# Reading an antibody interface on a crAss001_48 related protein

The target was a crAss001_48 related protein from Enterobacteriaceae, possibly a single domain of it. Its binding site lay on helices and mixed aliphatic, polar and charged side chains.

Target sequence: MQSDLPPHQLRVLEELTQLSEKLEKLNDFINGGNCIFNGLNPEEQKRLRDQAHFMGEYQTVLAQRVAAF

Starting antibody Fv: VH: EVQLVESGGGLVQPGGSLRLSCAASGFIFRAYQLHWVRQAPGKGLEWVSAIWFLGNSSYYADSVKGRFTISRDNSKNTLYLQMNSLRAEDTAVYYCARVGPDDEPRSRGFYVWGQGTLVTVSS VL: DIQMTQSPSSLSASVGDRVTITCQASQDTSDYLNWYQQKPGKAPKLLIYDADELQTGVPSRFSGSGSGTDFTFTISSLQPEDIATYYCQQSYDYLYTFGQGTKVEIK

Predicted starting complex, target first:
Amino acid sequence: MQSDLPPHQLRVLEELTQLSEKLEKLNDFINGGNCIFNGLNPEEQKRLRDQAHFMGEYQTVLAQRVAAF
Amino acid sequence: EVQLVESGGGLVQPGGSLRLSCAASGFIFRAYQLHWVRQAPGKGLEWVSAIWFLGNSSYYADSVKGRFTISRDNSKNTLYLQMNSLRAEDTAVYYCARVGPDDEPRSRGFYVWGQGTLVTVSS
Amino acid sequence: DIQMTQSPSSLSASVGDRVTITCQASQDTSDYLNWYQQKPGKAPKLLIYDADELQTGVPSRFSGSGSGTDFTFTISSLQPEDIATYYCQQSYDYLYTFGQGTKVEIK
């Protein structure tokens, strides 16, 4: 079914997949008790949390685009 | 009409297992994040787990990590929560919830809730 | 996890009173803070999203304000049907967390 999509729709699916994998790794780094994360200064911790938040917003929009195919 | 209906709750002994289901209708199921939120009797709301539309990204509260597994079957419009190694503190009403309204993808609240299904973990 | 602390845990007020509930986050949540109403035996209902946005169909006596770590929920004139427990919830990270709840009763 997905292999029948035009190339630009396949690229959206690939982007969503890659984003989801990267976000999961980032969330594990932030929330998994990682000693490197816990040792970062508060400003960098905040930037990483912001990064995870905006990646989640992007993921949501991509998922809605895929649903509209 | 947008609807979520939970089922599968019941009485189970500590160490036992139970699978909850949440049947969805009235919206494009595969487009939405879905979550489980629970509420112990007389207590507040506790977020339990989330699953992204691909089914390959799932997240868990520390209290259930390693014991609970969230999954979805987009062909059946159904969300699941497999609960293993149950403990007395898992006793709660379990709600499934959908993030966001049909027409506002930026909104982040739980816009749609099921009625809940009761899980009781007792000897 | 971002911890959410609500105050007070319960309150009693008269019909017509202004009711204020606060919510404090353990770290910055920007304006990604939501408020829910829950009546006994019912699922929660979303009232306010993104700190100050009123959900469609919610009476204008309900409002929210704040950003970052400090948020306020207000009922400008308490009505009998507003007896419920109210929860804040952050949606800043996808590990959503709720406050402990505030039970609102009529004197």

Binder residues are marked HC (heavy chain) or LC (light chain), and unmarked residues are the target's. Numbering is sequential along each chain. Every structure and binding outcome here was computed, not measured. Each variant was built on and compared with the incumbent, the best design so far.

## 1. HC R108D

The predicted effect of HC R108D on binding was unfavorable. HC Arg108, in CDR-H3, had formed a salt bridge with Glu57, and the variant could not be placed reliably. Aspartate probably turned that attraction into repulsion. The starting design remained the incumbent.

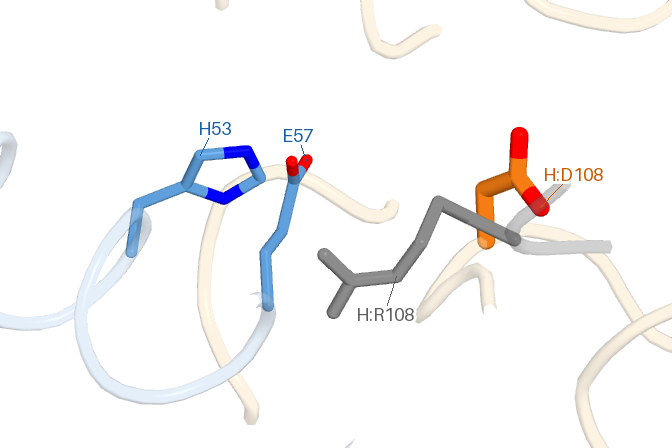
HC R108D near His53 and Glu57, with the old side chain gray, the new one orange and target residues blue. These views use one predicted model apiece and draw its polar contacts as dashes; the description keeps to bonds found in a majority of the models.

## 2. HC W52Y

As a result of HC W52Y, predicted affinity rose, and the mutation was kept. In CDR-H2, tryptophan had both hydrogen-bonded to Gln59 and packed against it, whereas tyrosine only packed. The smaller ring may have fitted better, though the contacts alone did not explain the gain.

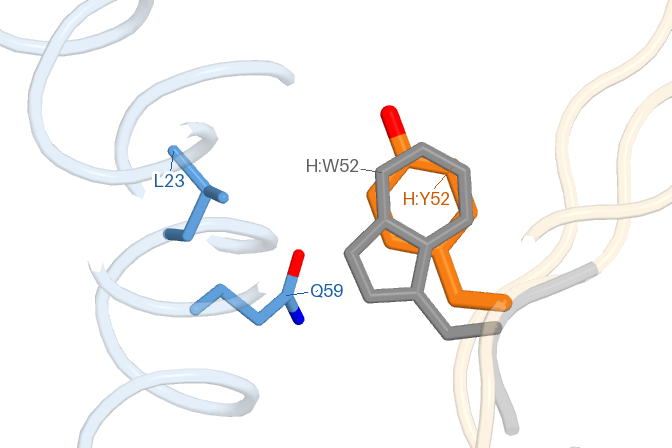
HC W52Y beside Leu23 and Gln59.

## 3. HC R30F and A31D

Modelled binding after HC R30F and A31D was greatly reduced, and both were dropped. In CDR-H1, HC Arg30 had rested on Ala67 and hydrogen-bonded to its backbone, while HC Ala31 lay against Gln64. No dependable complex emerged. Either the rigid ring or the new charge could have been responsible.

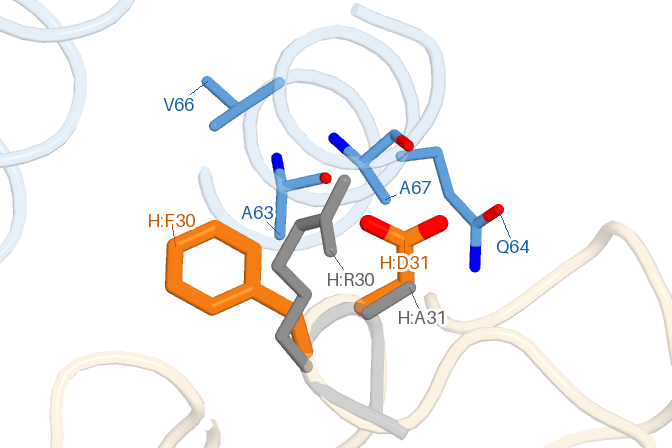
HC R30F and A31D, overlaid on the incumbent's pose, with Ala63, Gln64, Val66 and Ala67.

## 4. LC Y94Q

As far as predicted binding went, LC Y94Q was detrimental, so tyrosine stayed. This CDR-L3 ring had packed against Asn27 and Asn31, and with glutamine the pose became uncertain. A flexible amide probably could not replace the broad, flat surface.

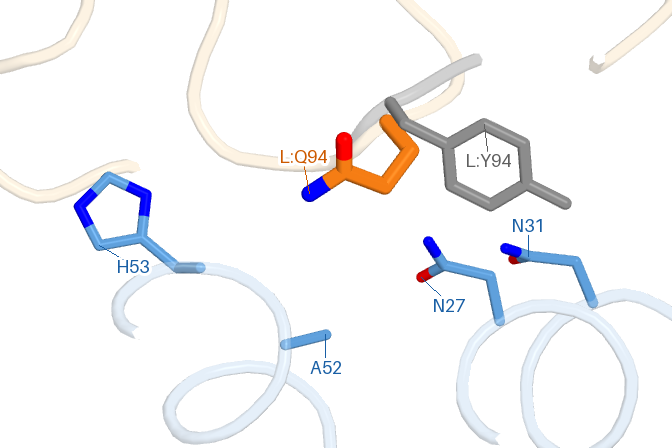
LC Y94Q with Asn27, Asn31, Ala52 and His53.

## 5. HC Y32Q, Y52L and R108G

The computed effect of HC Y32Q, Y52L and R108G was strongly unfavorable, and the incumbent stood. HC Tyr32 had only grazed Gln64, but HC Tyr52 had packed on Gln59, and HC Arg108 had by now settled against His53, hydrogen-bonding to its ring and backbone. The variant lacked a credible pose, plausibly because several supports were removed at once.

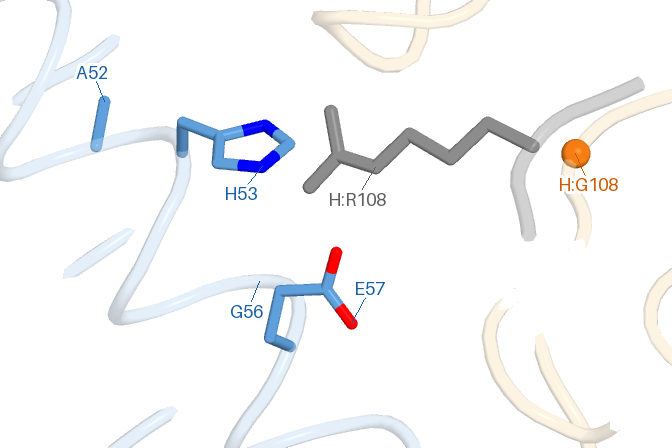
HC R108G with Ala52, His53, Gly56 and Glu57.

## 6. HC R30L

With HC R30L, predicted affinity increased, giving a new incumbent. Leucine gave up arginine's hydrogen bond to the Ala67 backbone but packed against both Val66 and Ala67, a natural match for an aliphatic side chain. Elsewhere, HC Leu54 reached Leu13 and HC Tyr59 reached Glu24, suggesting closer seating of CDR-H2.

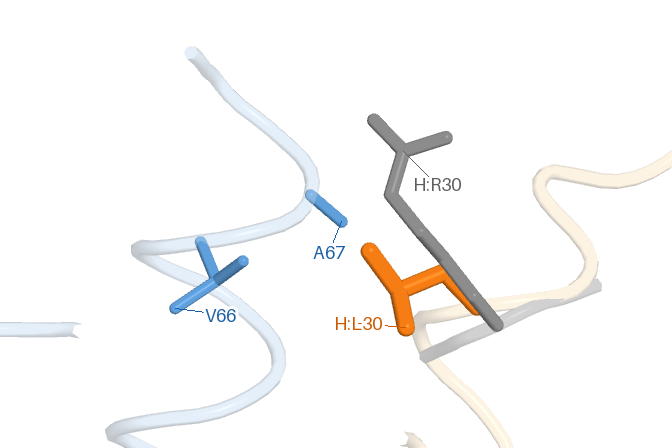
HC R30L beside Val66 and Ala67.

## 7. HC A31G, HC S57N and LC S30N

Modelled binding after HC A31G, HC S57N and LC S30N improved, and all were carried forward. HC Ala31 had skimmed Ala63 and Ala67, whereas glycine made a backbone hydrogen bond to Gln64. HC Ser57 had brushed Ser20 and Glu24, while the longer asparagine packed on Ser20 and hydrogen-bonded to Gln59. LC position 30 made no stable contact either way.

HC Leu54 also gained Thr17, although some LC contacts with Lys46 and Arg49 lapsed. The new hydrogen bonds may have helped, but no mutation could be credited alone.

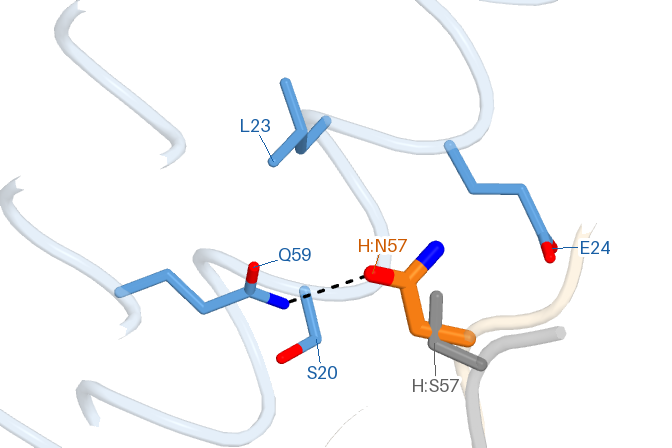
HC S57N among Ser20, Leu23, Glu24 and Gln59.

## 8. HC Y52Q, L54Y and Y59F

For predicted binding, HC Y52Q, L54Y and Y59F were severely detrimental, and none was kept. In CDR-H2, HC Tyr52 had packed on Gln59, and HC Leu54 on Leu13, Leu16 and Thr17. HC Tyr59 had lain against Glu24 and Asn27, hydrogen-bonding to the latter. The model found no convincing arrangement. A lost ring, added bulk or a missing hydroxyl could each have contributed.

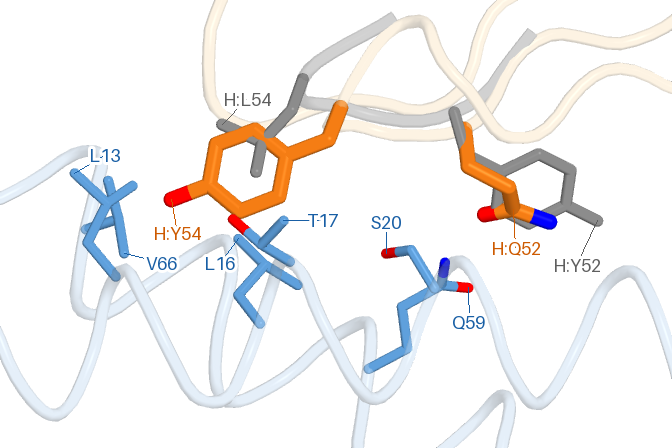
HC L54Y and Y52Q, overlaid on the incumbent's pose, with Leu13, Leu16, Thr17, Ser20 and Gln59.

## 9. HC L30G and Y32V

The predicted effect of HC L30G and Y32V was highly unfavorable, so both were discarded. HC Leu30 had covered Val66 and Ala67, while HC Tyr32 scarcely met Gln64. The variant's placement was unreliable. Losing leucine's packing was a likely cause, though valine might also have reshaped CDR-H1.

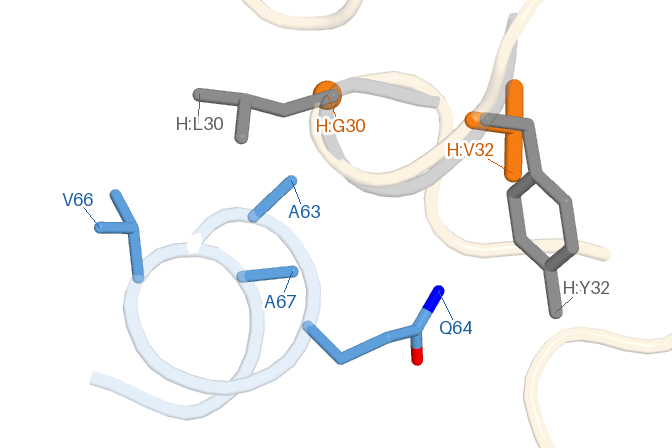
HC L30G and Y32V, overlaid on the incumbent's pose, with Ala63, Gln64, Val66 and Ala67.

## 10. HC Y52Q, HC Y59S and LC Y32N

As a result of HC Y52Q, HC Y59S and LC Y32N, computed affinity fell sharply, leaving the incumbent in place. HC Gln52 only brushed Gln59, and HC Ser59 lost tyrosine's hold on Glu24 and Asn27. In CDR-L1, LC Asn32 hardly reached His53, where tyrosine had packed and hydrogen-bonded. HC Asn57 also switched its hydrogen bond from Gln59 to Glu24. Smaller polar side chains apparently could not fill the space the rings left.

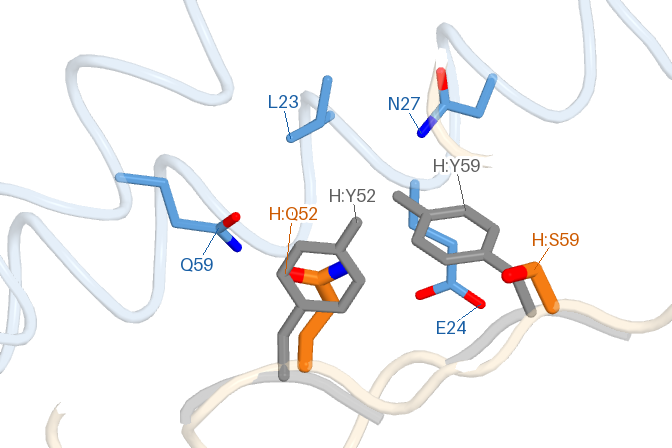
HC Y59S and Y52Q with Leu23, Glu24, Asn27 and Gln59.

## 11. HC I28V and Y52F

Predicted binding after HC I28V and Y52F improved, and this variant became the incumbent. Valine in CDR-H1 preserved isoleucine's packing on Ala67, phenylalanine touched Gln59 more lightly than tyrosine had, and LC Tyr92 regained Arg49. These shifts did not clearly explain the gain, but the hydroxyl at HC position 52 appeared dispensable.

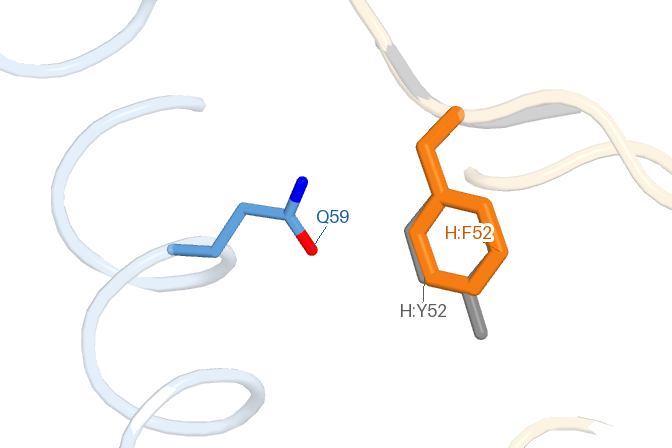
HC Y52F beside Gln59.

## 12. HC L30Y

As far as modelled binding went, HC L30Y was very detrimental, and leucine was retained. It had packed on Val66 and Ala67, whereas tyrosine yielded no trustworthy pose. Together with the earlier phenylalanine variant, this suggested that the spot accommodated aromatic rings poorly.

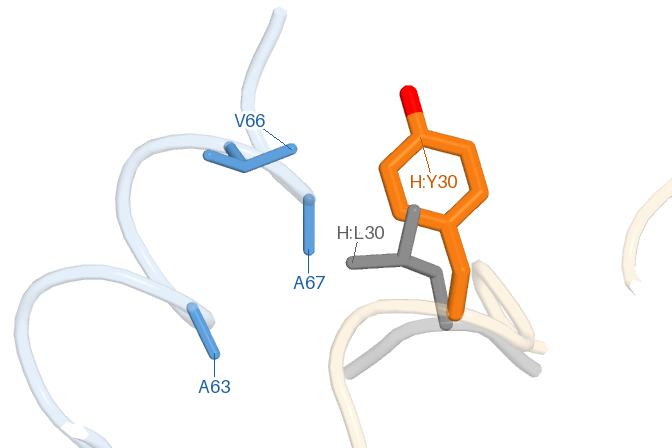
HC L30Y near Ala63, Val66 and Ala67.

## 13. HC Y59N and P105Q

The computed effect of HC Y59N and P105Q was strongly unfavorable, and neither was adopted. HC Tyr59 had engaged Glu24 and Asn27, and HC Pro105 in CDR-H3 had rested on Gln64. The variant could not be positioned with confidence. Asparagine may have been too short, and replacing proline may have loosened the loop.

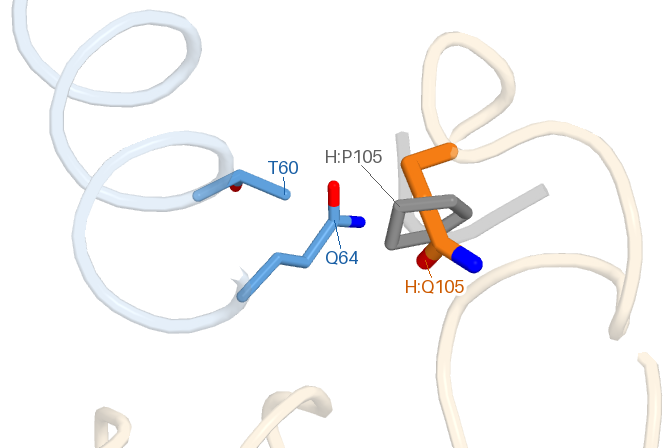
HC P105Q beside Thr60 and Gln64.

## 14. HC N56I and LC Y32F

With HC N56I and LC Y32F, predicted affinity rose, and both joined the incumbent. HC Asn56 had merely skimmed Thr17, Ser20 and Glu24, whereas isoleucine packed against Thr17, Ser20 and Glu21. LC Phe32 stayed against His53 without tyrosine's hydrogen bond, and HC Leu30 slipped off Ala67. The added CDR-H2 packing offered a plausible explanation, although the mutations were not tested separately.

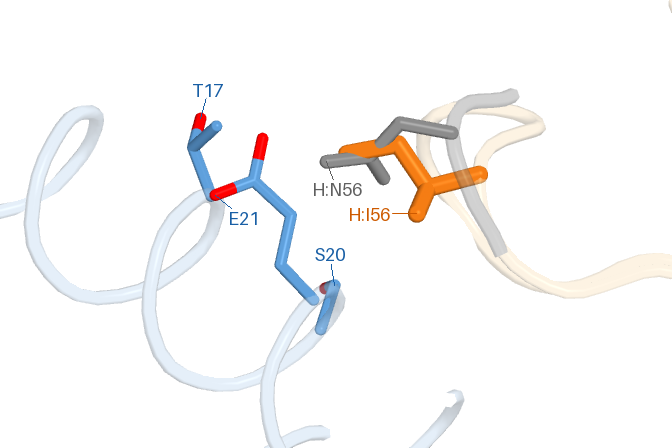
HC N56I against Thr17, Ser20 and Glu21.

## 15. HC N57S and R106S

Modelled binding after HC N57S and R106S was reduced, so both were rejected. HC Ser57 kept asparagine's hydrogen bond to the Ser20 backbone but lost those to Glu24 and Gln59. In CDR-H3, HC Arg106 had stretched across Glu57, Thr60 and Val61, while serine just grazed Glu57. Both replacements seemed too short, and new packing by HC Phe52 and HC Pro105 did not compensate.

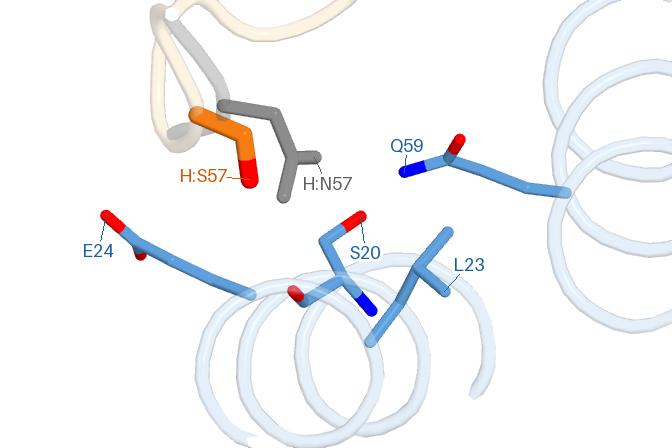
HC N57S among Ser20, Leu23, Glu24 and Gln59.

## 16. HC V28Y, I56H and R106S

For predicted binding, HC V28Y, I56H and R106S were detrimental, and the incumbent held. HC Tyr28 touched Ala67 more lightly than valine had. HC His56 kept Thr17 but lost Ser20 and Glu21, and HC Ser106 only brushed Glu57 and Thr60. Although HC Leu30 recovered Ala67, packing thinned at every mutated position, which probably accounted for the decline.

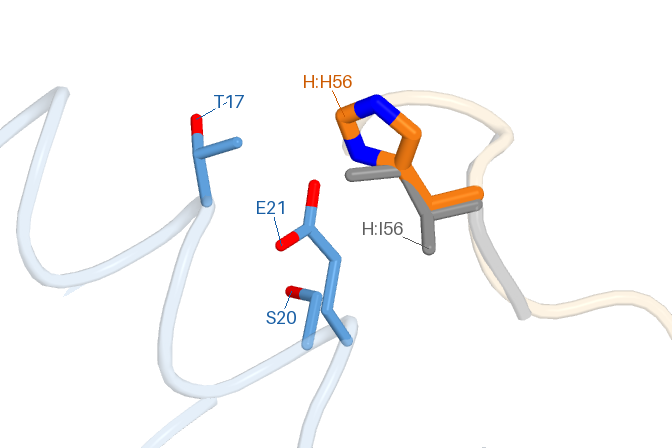
HC I56H with Thr17, Ser20 and Glu21.

## What this target wants from a binder

The best design was variant 14, predicted to bind far better than the start, with a confidently modelled interface. It carried HC I28V, R30L, A31G, W52F, N56I and S57N, plus LC S30N and Y32F.

Final sequences: VH: EVQLVESGGGLVQPGGSLRLSCAASGFVFLGYQLHWVRQAPGKGLEWVSAIFFLGINSYYADSVKGRFTISRDNSKNTLYLQMNSLRAEDTAVYYCARVGPDDEPRSRGFYVWGQGTLVTVSS VL: DIQMTQSPSSLSASVGDRVTITCQASQDTNDFLNWYQQKPGKAPKLLIYDADELQTGVPSRFSGSGSGTDFTFTISSLQPEDIATYYCQQSYDYLYTFGQGTKVEIK

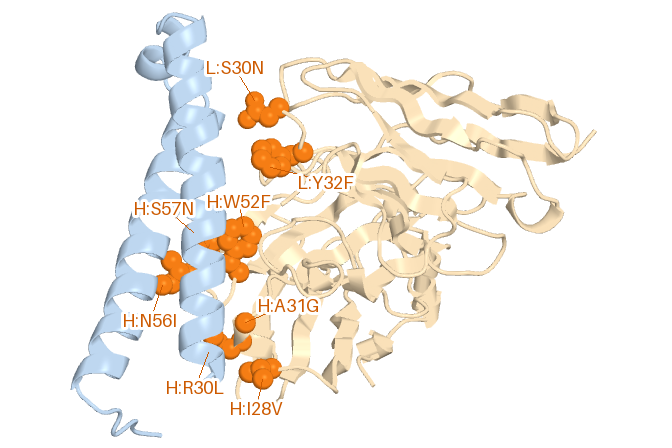
The final complex, with the target pale blue, the binder pale orange and side chains differing from the start as orange spheres.

The predictions favored aliphatic packing from HC Leu30 on Ala63 and Val66, HC Val28 on Ala67, HC Leu54 on Leu13, Leu16 and Thr17, and HC Ile56 on Thr17, Ser20 and Glu21. They also favored rings against polar residues: HC Phe52 near Gln59, HC Tyr59 on Glu24 and Asn27, LC Tyr94 on Asn27 and Asn31, and LC Phe32 on His53. HC Phe53 (on Gln59, Thr60 and Ala63) and LC Tyr92 (on Lys46, Arg49, Asp50 and His53) made broad contacts but were never varied.

The preferred polar partners were HC Asn57 bridging Ser20, Glu24 and Gln59, the HC Gly31 backbone at Gln64, and long arginines at HC 106 and 108 along the His53 to Val61 stretch.

The models argued most directly against tyrosine at HC 30, aspartate at HC 108 and glutamine at LC 94. Combined mutations further suggested avoiding non-aromatic residues at HC 52 and 59, and serine at HC 106.